Researcher: The target is a bacterial RelE/ParE family toxin from a type II toxin-antitoxin system. Its site mixes greasy helical side chains with charged ones, so a binder has to cover the former without stranding the latter away from water.

The target sequence is: MRKLMTKHFVKWDSKQKIPIDDLETALEEVGSGIYEANLGGHIYKKRIRFAGQGKSGSGRTIVCYKKGSRIIFIHGFSKNEKSNLSPKELFVFKELAKILLSFSESEIDIAVQNGDLKEVAT

The starting nanobody is: EVQLVESGGGLVQPGGSLTLSCAASGFRLPFEFAAWYRQAPGKKRELVAGIILSGGTAYMDSVKGRFTISRDNAKNSVYLQMNSLRAEDTAVYYCAALAGFEIFTIYWGQGTLVTVSS

Backbone model:
């Protein structure tokens, strides 16, 4: 299963600095049915807990996932932001998930090469 | 102000072809995702085809092999070539774009009507 993140998520994570192993573990957990909420339309709320920055940290995220396909971090919430999505936001994430999950493997390879997506890998 | 203007809709017989166009203006950055959606009477708006900046495309199953989405970045335009049209393709077609990584906003066009009828 390919583990990816959007350019938008990478920008968010540049401020969070979540260890790559914790990002990978979070995606494996979603793939195993461990997440905070299934929002429908192949999107999930996932909390990432990490330590080692002087305090315990957590990141609240949105993941798109389809079994037998790929799993992608698509959004991260700021500390003061509600993690509940409005109907408009939920619609946007569901439509984005349809697009991202519909790409062929070669289209994903091109997107990674071009920096539209980034692999979650050690 | 971001504006999307669709054109190319009309009445066509089953088996016919149409090309839809969407001209975008007011974007500060190239749109990263663009798509065509359609809404048939009494149904929810549904994704038909999507395209990303690098040229990657995705289609709903019922239109694969018949529809082709493309983009012309120099003209900031998106196209939908529709071939082998069927009565079930009758809908208002909307152009949509997600600008940058402000993914909470989809910009919509006004829609263009496609009618497939004998």
């Amino acid at each position: 299963m390919r583990k990816l993140m959007t350019k938008h998520f990478v920008k968010w994570d540049s401020k969070q600095k979540i260890p790559i192993d914790d990002l990978e573990t979070a995606l494996e957990e979603v793939g195993s049915g461990i997440y905070e909420a299934n929002l429908g339309g192949h999107i999930y709320k996932k909390r990432i807990r990490f330590a080692g920055q002087g305090k315990s940290g957590s990141g609240r995220t949105i993941v798109c996932y389809k079994k037998g396909s790929r799993i992608i971090f698509i959004h991260g919430f700021s500390k003061n932001e509600k993690s509940n999505l409005s109907p408009k936001e939920l619609f946007v994430f569901k439509e984005l998930a349809k697009i991202l999950l519909s790409f062929s493997e070669s289209e994903i390879d091109i997107a990674v090469q071009n920096g539209d997506l980034k692999e979650v890998a050690t | 102000e971001v504006q999307l203007v669709e054109s190319g809709g009309g009445l066509v017989q089953p088996g016919g072809s149409l090309t839809l166009s969407c001209a975008a203006s007011g974007f500060r950055l190239p749109f990263e995702f663009a798509a065509w959606y359609r809404q048939a009477p009494g149904k929810k708006r549904e994704l038909v085809a999507g395209i990303i900046l690098s040229g990657g495309t995705a289609y709903m199953d019922s239109v694969k092999g018949r529809f082709t989405i493309s983009r012309d970045n120099a003209k900031n335009s998106v196209y939908l070539q529709m071939n082998s049209l069927r009565a079930e393709d009758t809908a208002v077609y909307y152009c949509a774009a997600l600008a940058g990584f402000e993914i909470f906003t989809i910009y919509w066009g006004q829609g263009t009507l496609v009618t497939v009828s004998s």

Numbering is sequential along each chain. How do the two meet?

Modeller: Every structure and outcome here is a prediction, not a measurement. The binder's CDR3 lies against target His8, Phe91, Val92 and Phe93, its CDR1 meets Ile99, and its CDR2 reaches Phe103, Glu107, Asn114 and Asp116. Each variant is compared with the baseline, the best design so far.

Researcher: Do S54M and G56D in CDR2 strengthen binding?

Modeller: No, predicted binding gets weaker. Binder Ser54 rests on target Asn114 and hydrogen-bonds to Asp116, while binder Gly56 grazes target Phe103 and Glu107. The variant has no reliable pose, so repulsion between the new aspartate and Glu107 is only a possibility.

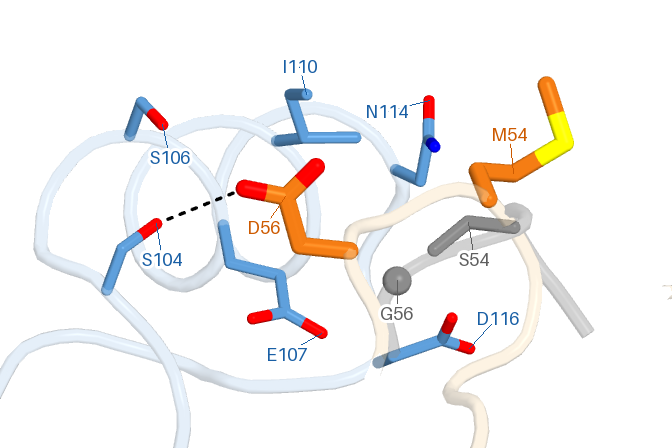
S54M and G56D near target Glu107, Asn114 and Asp116, with old side chains gray, new ones orange and target residues blue. Throughout, dashed lines are the polar contacts of just the one model drawn; the text follows the consensus of the predictions, so the two can differ.

Researcher: With G56K and the CDR3 edit I106M, does the binder hold on as well as before?

Modeller: No, it is predicted to hold on less well, and its placement is uncertain. Binder Ile106 originally covers target Phe91 and Val92. Lysine could complement target Glu107, yet variants with either charge at binder position 56 lose, hinting that glycine's size or flexibility matters.

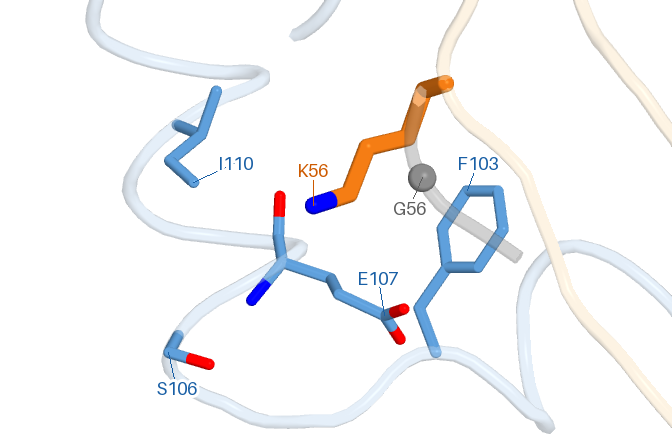
G56K beside target Phe103, Glu107 and Ile110.

Researcher: Would you expect T57L in CDR2 and F101L in CDR3 to help engagement?

Modeller: No, they should hinder it. Binder Thr57 hydrogen-bonds to target Glu107, and binder Phe101 leans on target His8, with a backbone hydrogen bond too. No dependable pose emerges, though a bulky, nonpolar leucine may sit poorly beside Glu107.

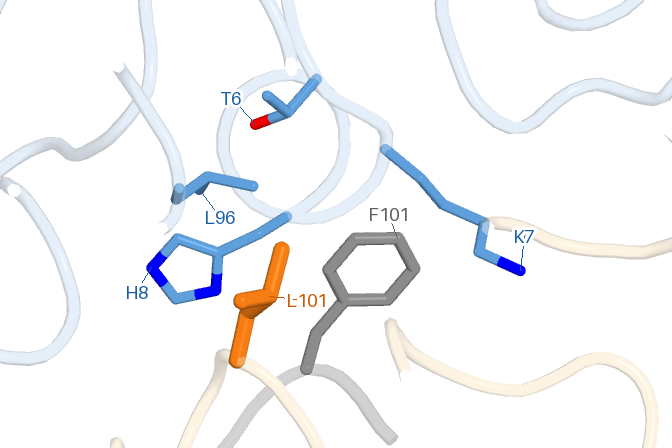
F101L near target Thr6, Lys7, His8 and Leu96.

Researcher: Does the variant with F33Y in CDR1 and L98R in CDR3 bind less or more avidly than the baseline?

Modeller: Less avidly, by prediction. Binder Phe33 and Leu98 start against target Ile99 and Val92, respectively. The new contacts are unresolved, but a hydroxyl and a charge would plausibly be costly to bury on that greasy helix.

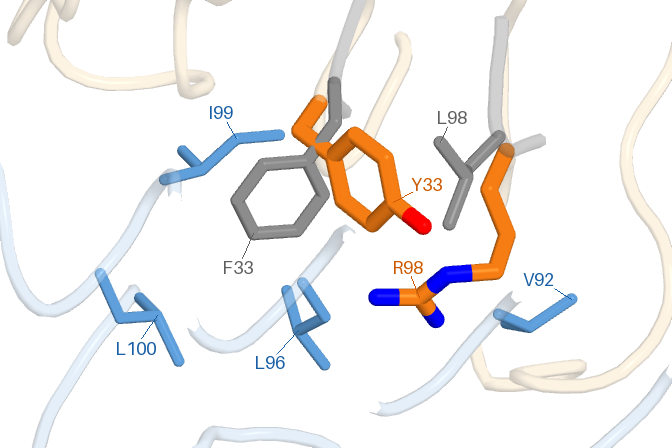
F33Y and L98R facing target Val92, Leu96 and Ile99.

Researcher: What happens when the binder carries E32Q in CDR1 and F104Q in CDR3?

Modeller: Predicted binding deteriorates, leaving no clear pose. Binder Glu32 only brushes target Lys7, whereas binder Phe104 nestles against target His75, Glu89 and Phe93. Trading that ring for a polar amide is the likelier cause, though the edits are not separated.

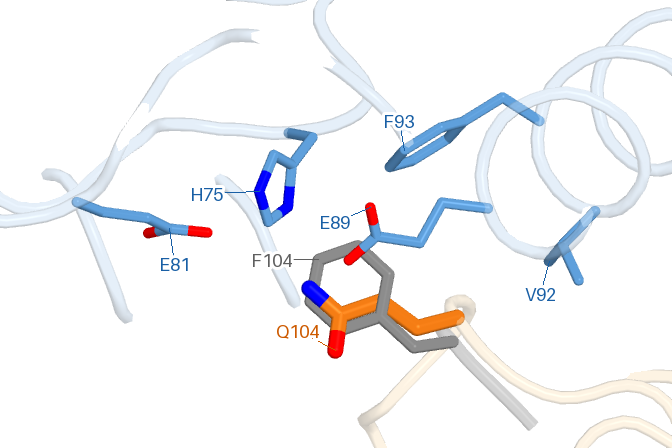
F104Q among target His75, Glu89, Val92 and Phe93.

Researcher: If a variant with G56E and A58V in CDR2 were built, would it beat the baseline?

Modeller: Probably not; it is expected to fall short. Binder Ala58 skims target Ile99, Ser102 and Phe103. Valine might crowd them, and glutamate might repel target Glu107, but there is no trustworthy pose to confirm either.

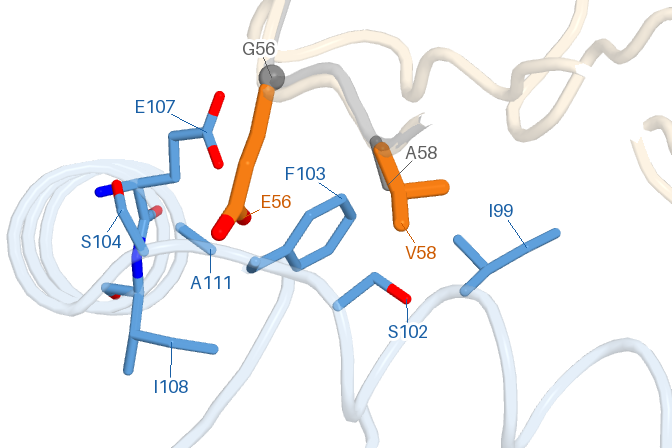
A58V and G56E laid onto the earlier design's pose, near target Ile99, Ser102, Phe103 and Glu107.

Researcher: Do F101E and I103E in CDR3 strengthen binding?

Modeller: No, predicted binding stays about the same, so the baseline stands. Binder Glu101 merely brushes target His8 and Lys11, and binder position 103 gives up target Phe93. Binder Phe104 trades target Glu89 for His8. Both replaced hydrophobic side chains therefore seem dispensable.

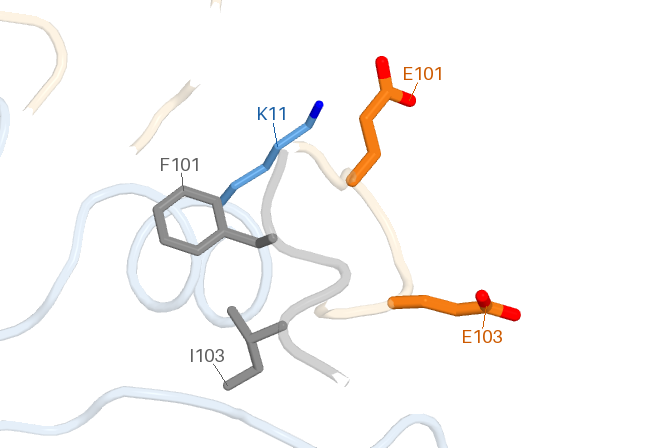
F101E and I103E near target Lys11, with the old binder laid onto the new pose.

Researcher: With E32I and F33L in CDR1, does it still hold on as well?

Modeller: No, the modelled hold is weaker, with no settled pose. Leucine stays greasy but may not replace the binder's Phe33 ring against target Ile99. Removing the acid near target Lys7 could also contribute.

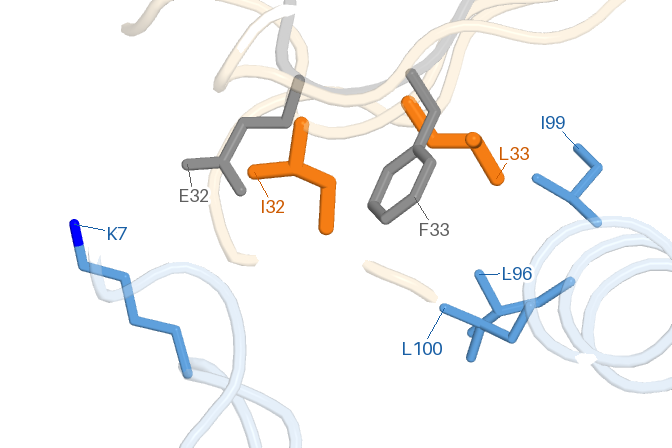
F33L and E32I near target Lys7, Leu96 and Ile99.

Researcher: Would you expect I52W and G56Y in CDR2 to help?

Modeller: No, they should hinder engagement. Binder Ile52 already sits against target Phe103, which binder Gly56 also borders. Two large rings may overfill that space, although the variant cannot be placed reliably.

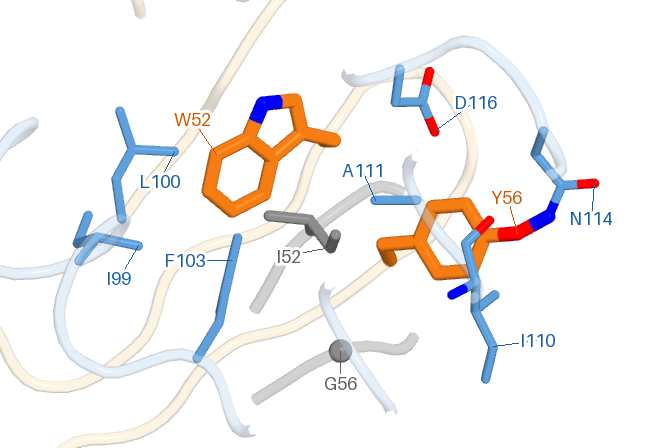
I52W and G56Y around target Phe103, Ile110 and Asn114.

Researcher: Does the variant with T57S and A58G in CDR2 bind less or more avidly?

Modeller: More avidly, by prediction, and it becomes the baseline. Binder Ser57 keeps a hydrogen bond to target Glu107 but loses the backbone one. Binder Gly58 still skims target Ser102 and Phe103, leaving Ile99. These contacts don't explain the gain; perhaps smaller residues let the loop settle more comfortably.

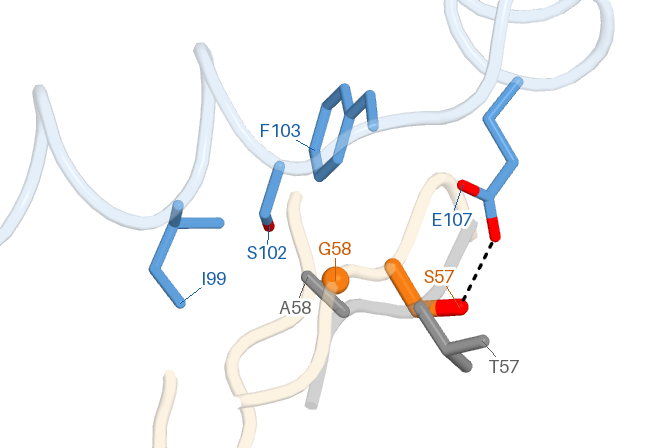
T57S and A58G beside target Ile99, Ser102, Phe103 and Glu107.

Researcher: What happens with G58D and Y59L in the same loop?

Modeller: Predicted binding deteriorates sharply, and the pose becomes uncertain. Binder Gly58 and Tyr59 both lie lightly against target Ser102. Aspartate may force bulk and charge into a tight spot by target Phe103, though losing tyrosine could matter too.

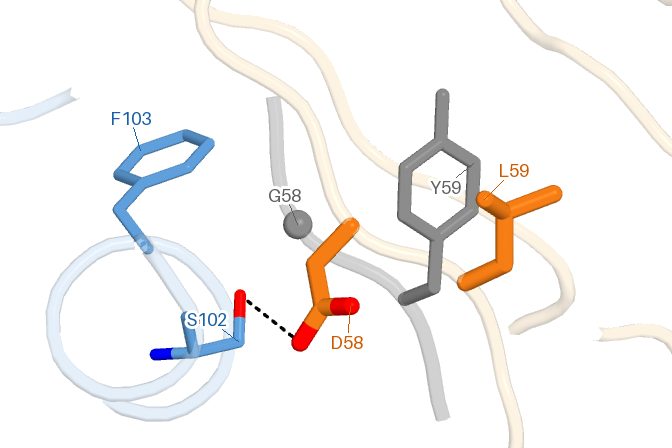
G58D and Y59L beside target Ser102 and Phe103.

Researcher: If built, would a variant with S57A in CDR2 and E102V in CDR3 beat the baseline?

Modeller: Most likely, by a large predicted margin, so both edits carry forward. Binder Ala57 loses the hydrogen bond to target Glu107, just grazing it and Phe103. Binder position 102 shifts its light contact from target His8 and Lys11 to His8 and His75.

Binder Leu98 moves from target Val92 to Leu96, which binder Phe104 also gains, while binder Phe101 stops resting on target His8 and Leu96. This CDR3 repacking may underlie the gain, but neither edit can be credited alone.

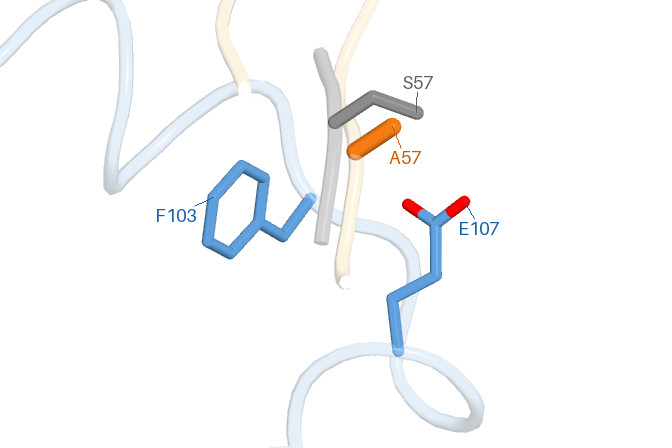
S57A beside target Phe103 and Glu107.

Researcher: Do G58K and F104Y strengthen binding?

Modeller: No, predicted binding gets far weaker. Binder Lys58 presses on target Ser102, while the binder's framework Leu47 loses target Lys98 and Ile99. Binder Tyr104 keeps target His8 and Phe93 but loses Val92 and Leu96. Lysine may prop the surfaces apart, and the hydroxyl may suit the greasy patch poorly.

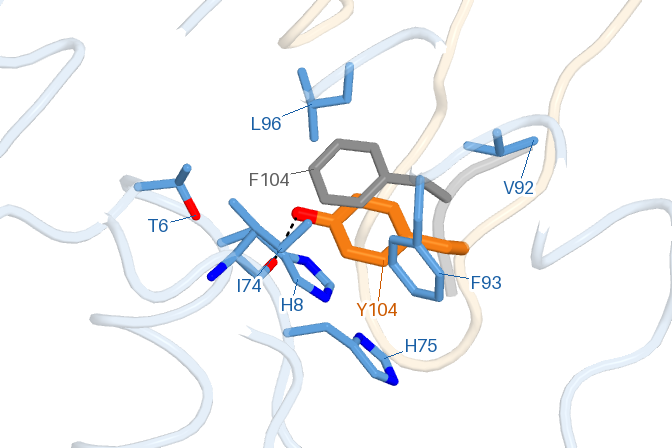
F104Y among target His8, His75, Val92, Phe93 and Leu96.

Researcher: With S54L in CDR2 and G100L in CDR3, does it hold on as well as before?

Modeller: Yes, and the predicted hold is far better, making this the baseline. Binder Leu54 gives up serine's side-chain hydrogen bond but lies along target Asn114, Gly115 and Asp116, with backbone hydrogen bonds to Asn114 and Asp116. Binder Leu100 replaces glycine's backbone bond to target His8 with packing against His8 and Phe93.

Binder Glu32, Phe33 and Leu53 gain contacts with target His8, Thr6 and Asp116, respectively, although Phe33 loses target Leu100, and binder Phe104 loses target His8 and Leu96. Both new leucines plausibly bury more surface. The earlier S54M variant may thus have suffered from G56D.

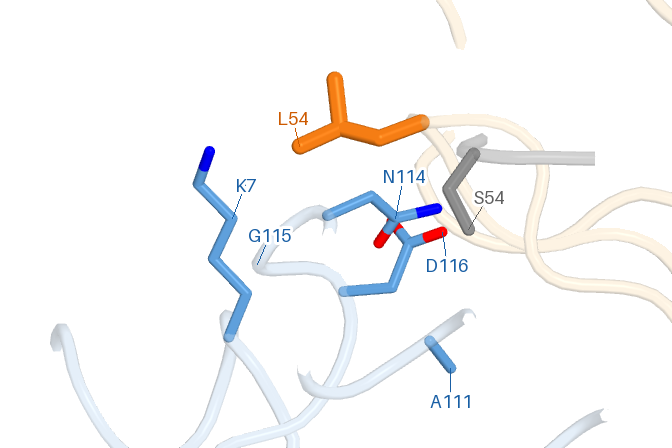
S54L beside target Asn114, Gly115 and Asp116.

Researcher: Would you expect L98I and F101E in CDR3 to help?

Modeller: No, modelled engagement seems unaffected, and neither is kept. Binder Ile98 retains target Leu96 but drops Glu95 and Ile99, while binder Phe104 picks up target Val92. Binder position 101 has no consistent contact before or after, which may explain why it accepts a charge.

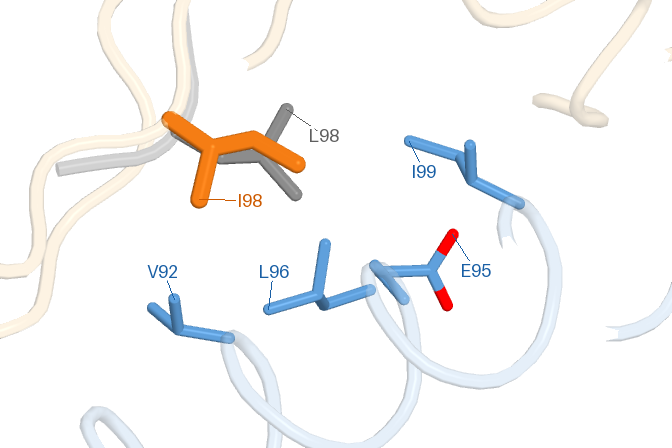
L98I facing target Val92, Glu95, Leu96 and Ile99.

Researcher: Does the variant with F104I and I106M in CDR3 bind less or more avidly?

Modeller: About equally, by prediction, so the baseline stays. Binder Ile104 keeps target Glu89 and Phe93 and adds Val92, but loses His75, Phe77 and Leu85. Binder Met106 keeps target Phe91 and Val92, losing Glu95.

Shifts elsewhere may balance out: for example, binder Thr105 gains a hydrogen bond to target Lys88 and binder Trp108 meets target Phe91, while binder Leu100 leaves target Phe93. Methionine's tolerance here suggests G56K was the trouble in its earlier pairing.

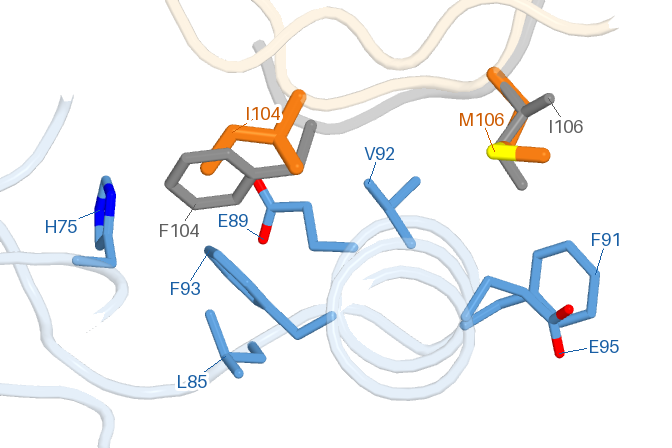
F104I and I106M among target His75, Glu89, Phe91, Val92 and Phe93.

Researcher: Which design comes out best overall?

Modeller: The one carrying S54L, T57A, A58G, G100L and E102V. It is predicted to bind far better than the start, with a confidently modelled interface.

Its sequence is: EVQLVESGGGLVQPGGSLTLSCAASGFRLPFEFAAWYRQAPGKKRELVAGIILLGGAGYMDSVKGRFTISRDNAKNSVYLQMNSLRAEDTAVYYCAALALFVIFTIYWGQGTLVTVSS

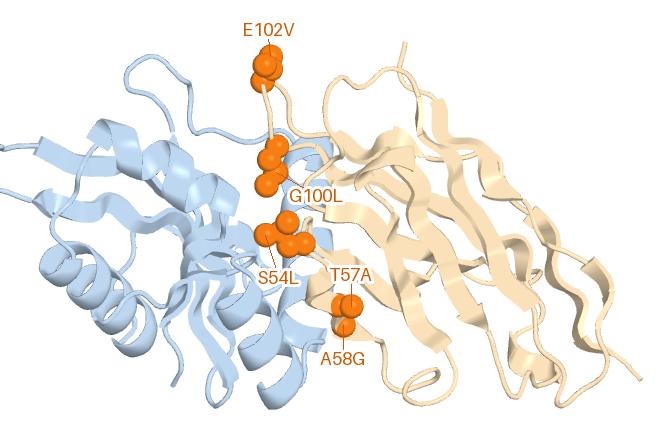
The whole final complex, target pale blue and binder pale orange, with side chains that differ from the start as orange spheres.

Researcher: What does this target want from a binder?

Modeller: The predictions favor hydrophobic side chains at binder positions 98, 100, 104 and 106, covering target His8 and the helix from Glu89 to Ile99. Some nonpolar swaps there are tolerated, whereas variants with Arg98, Gln104 or Tyr104 fare worse. Binder Phe33, Tyr37 and Leu47 line the same helix, with Tyr37 hydrogen-bonding to target Glu95, and binder Glu32 bonds to the target backbone at Lys7 and His8. Binder positions 101 and 103 can accept charge, and valine appears to suit 102.

In CDR2, they favor Ile52 against target Phe103, leucine at 54, backbone hydrogen bonds to target Asp116, and small residues at 56 to 58. A hydrogen bond to target Glu107 appears unnecessary. Because the edits come in pairs, each preference is an inference, but the predictions argue against replacing binder Glu32 or Phe33, putting polar groups on the greasy helix face, or adding bulk or charge at binder positions 56 and 58.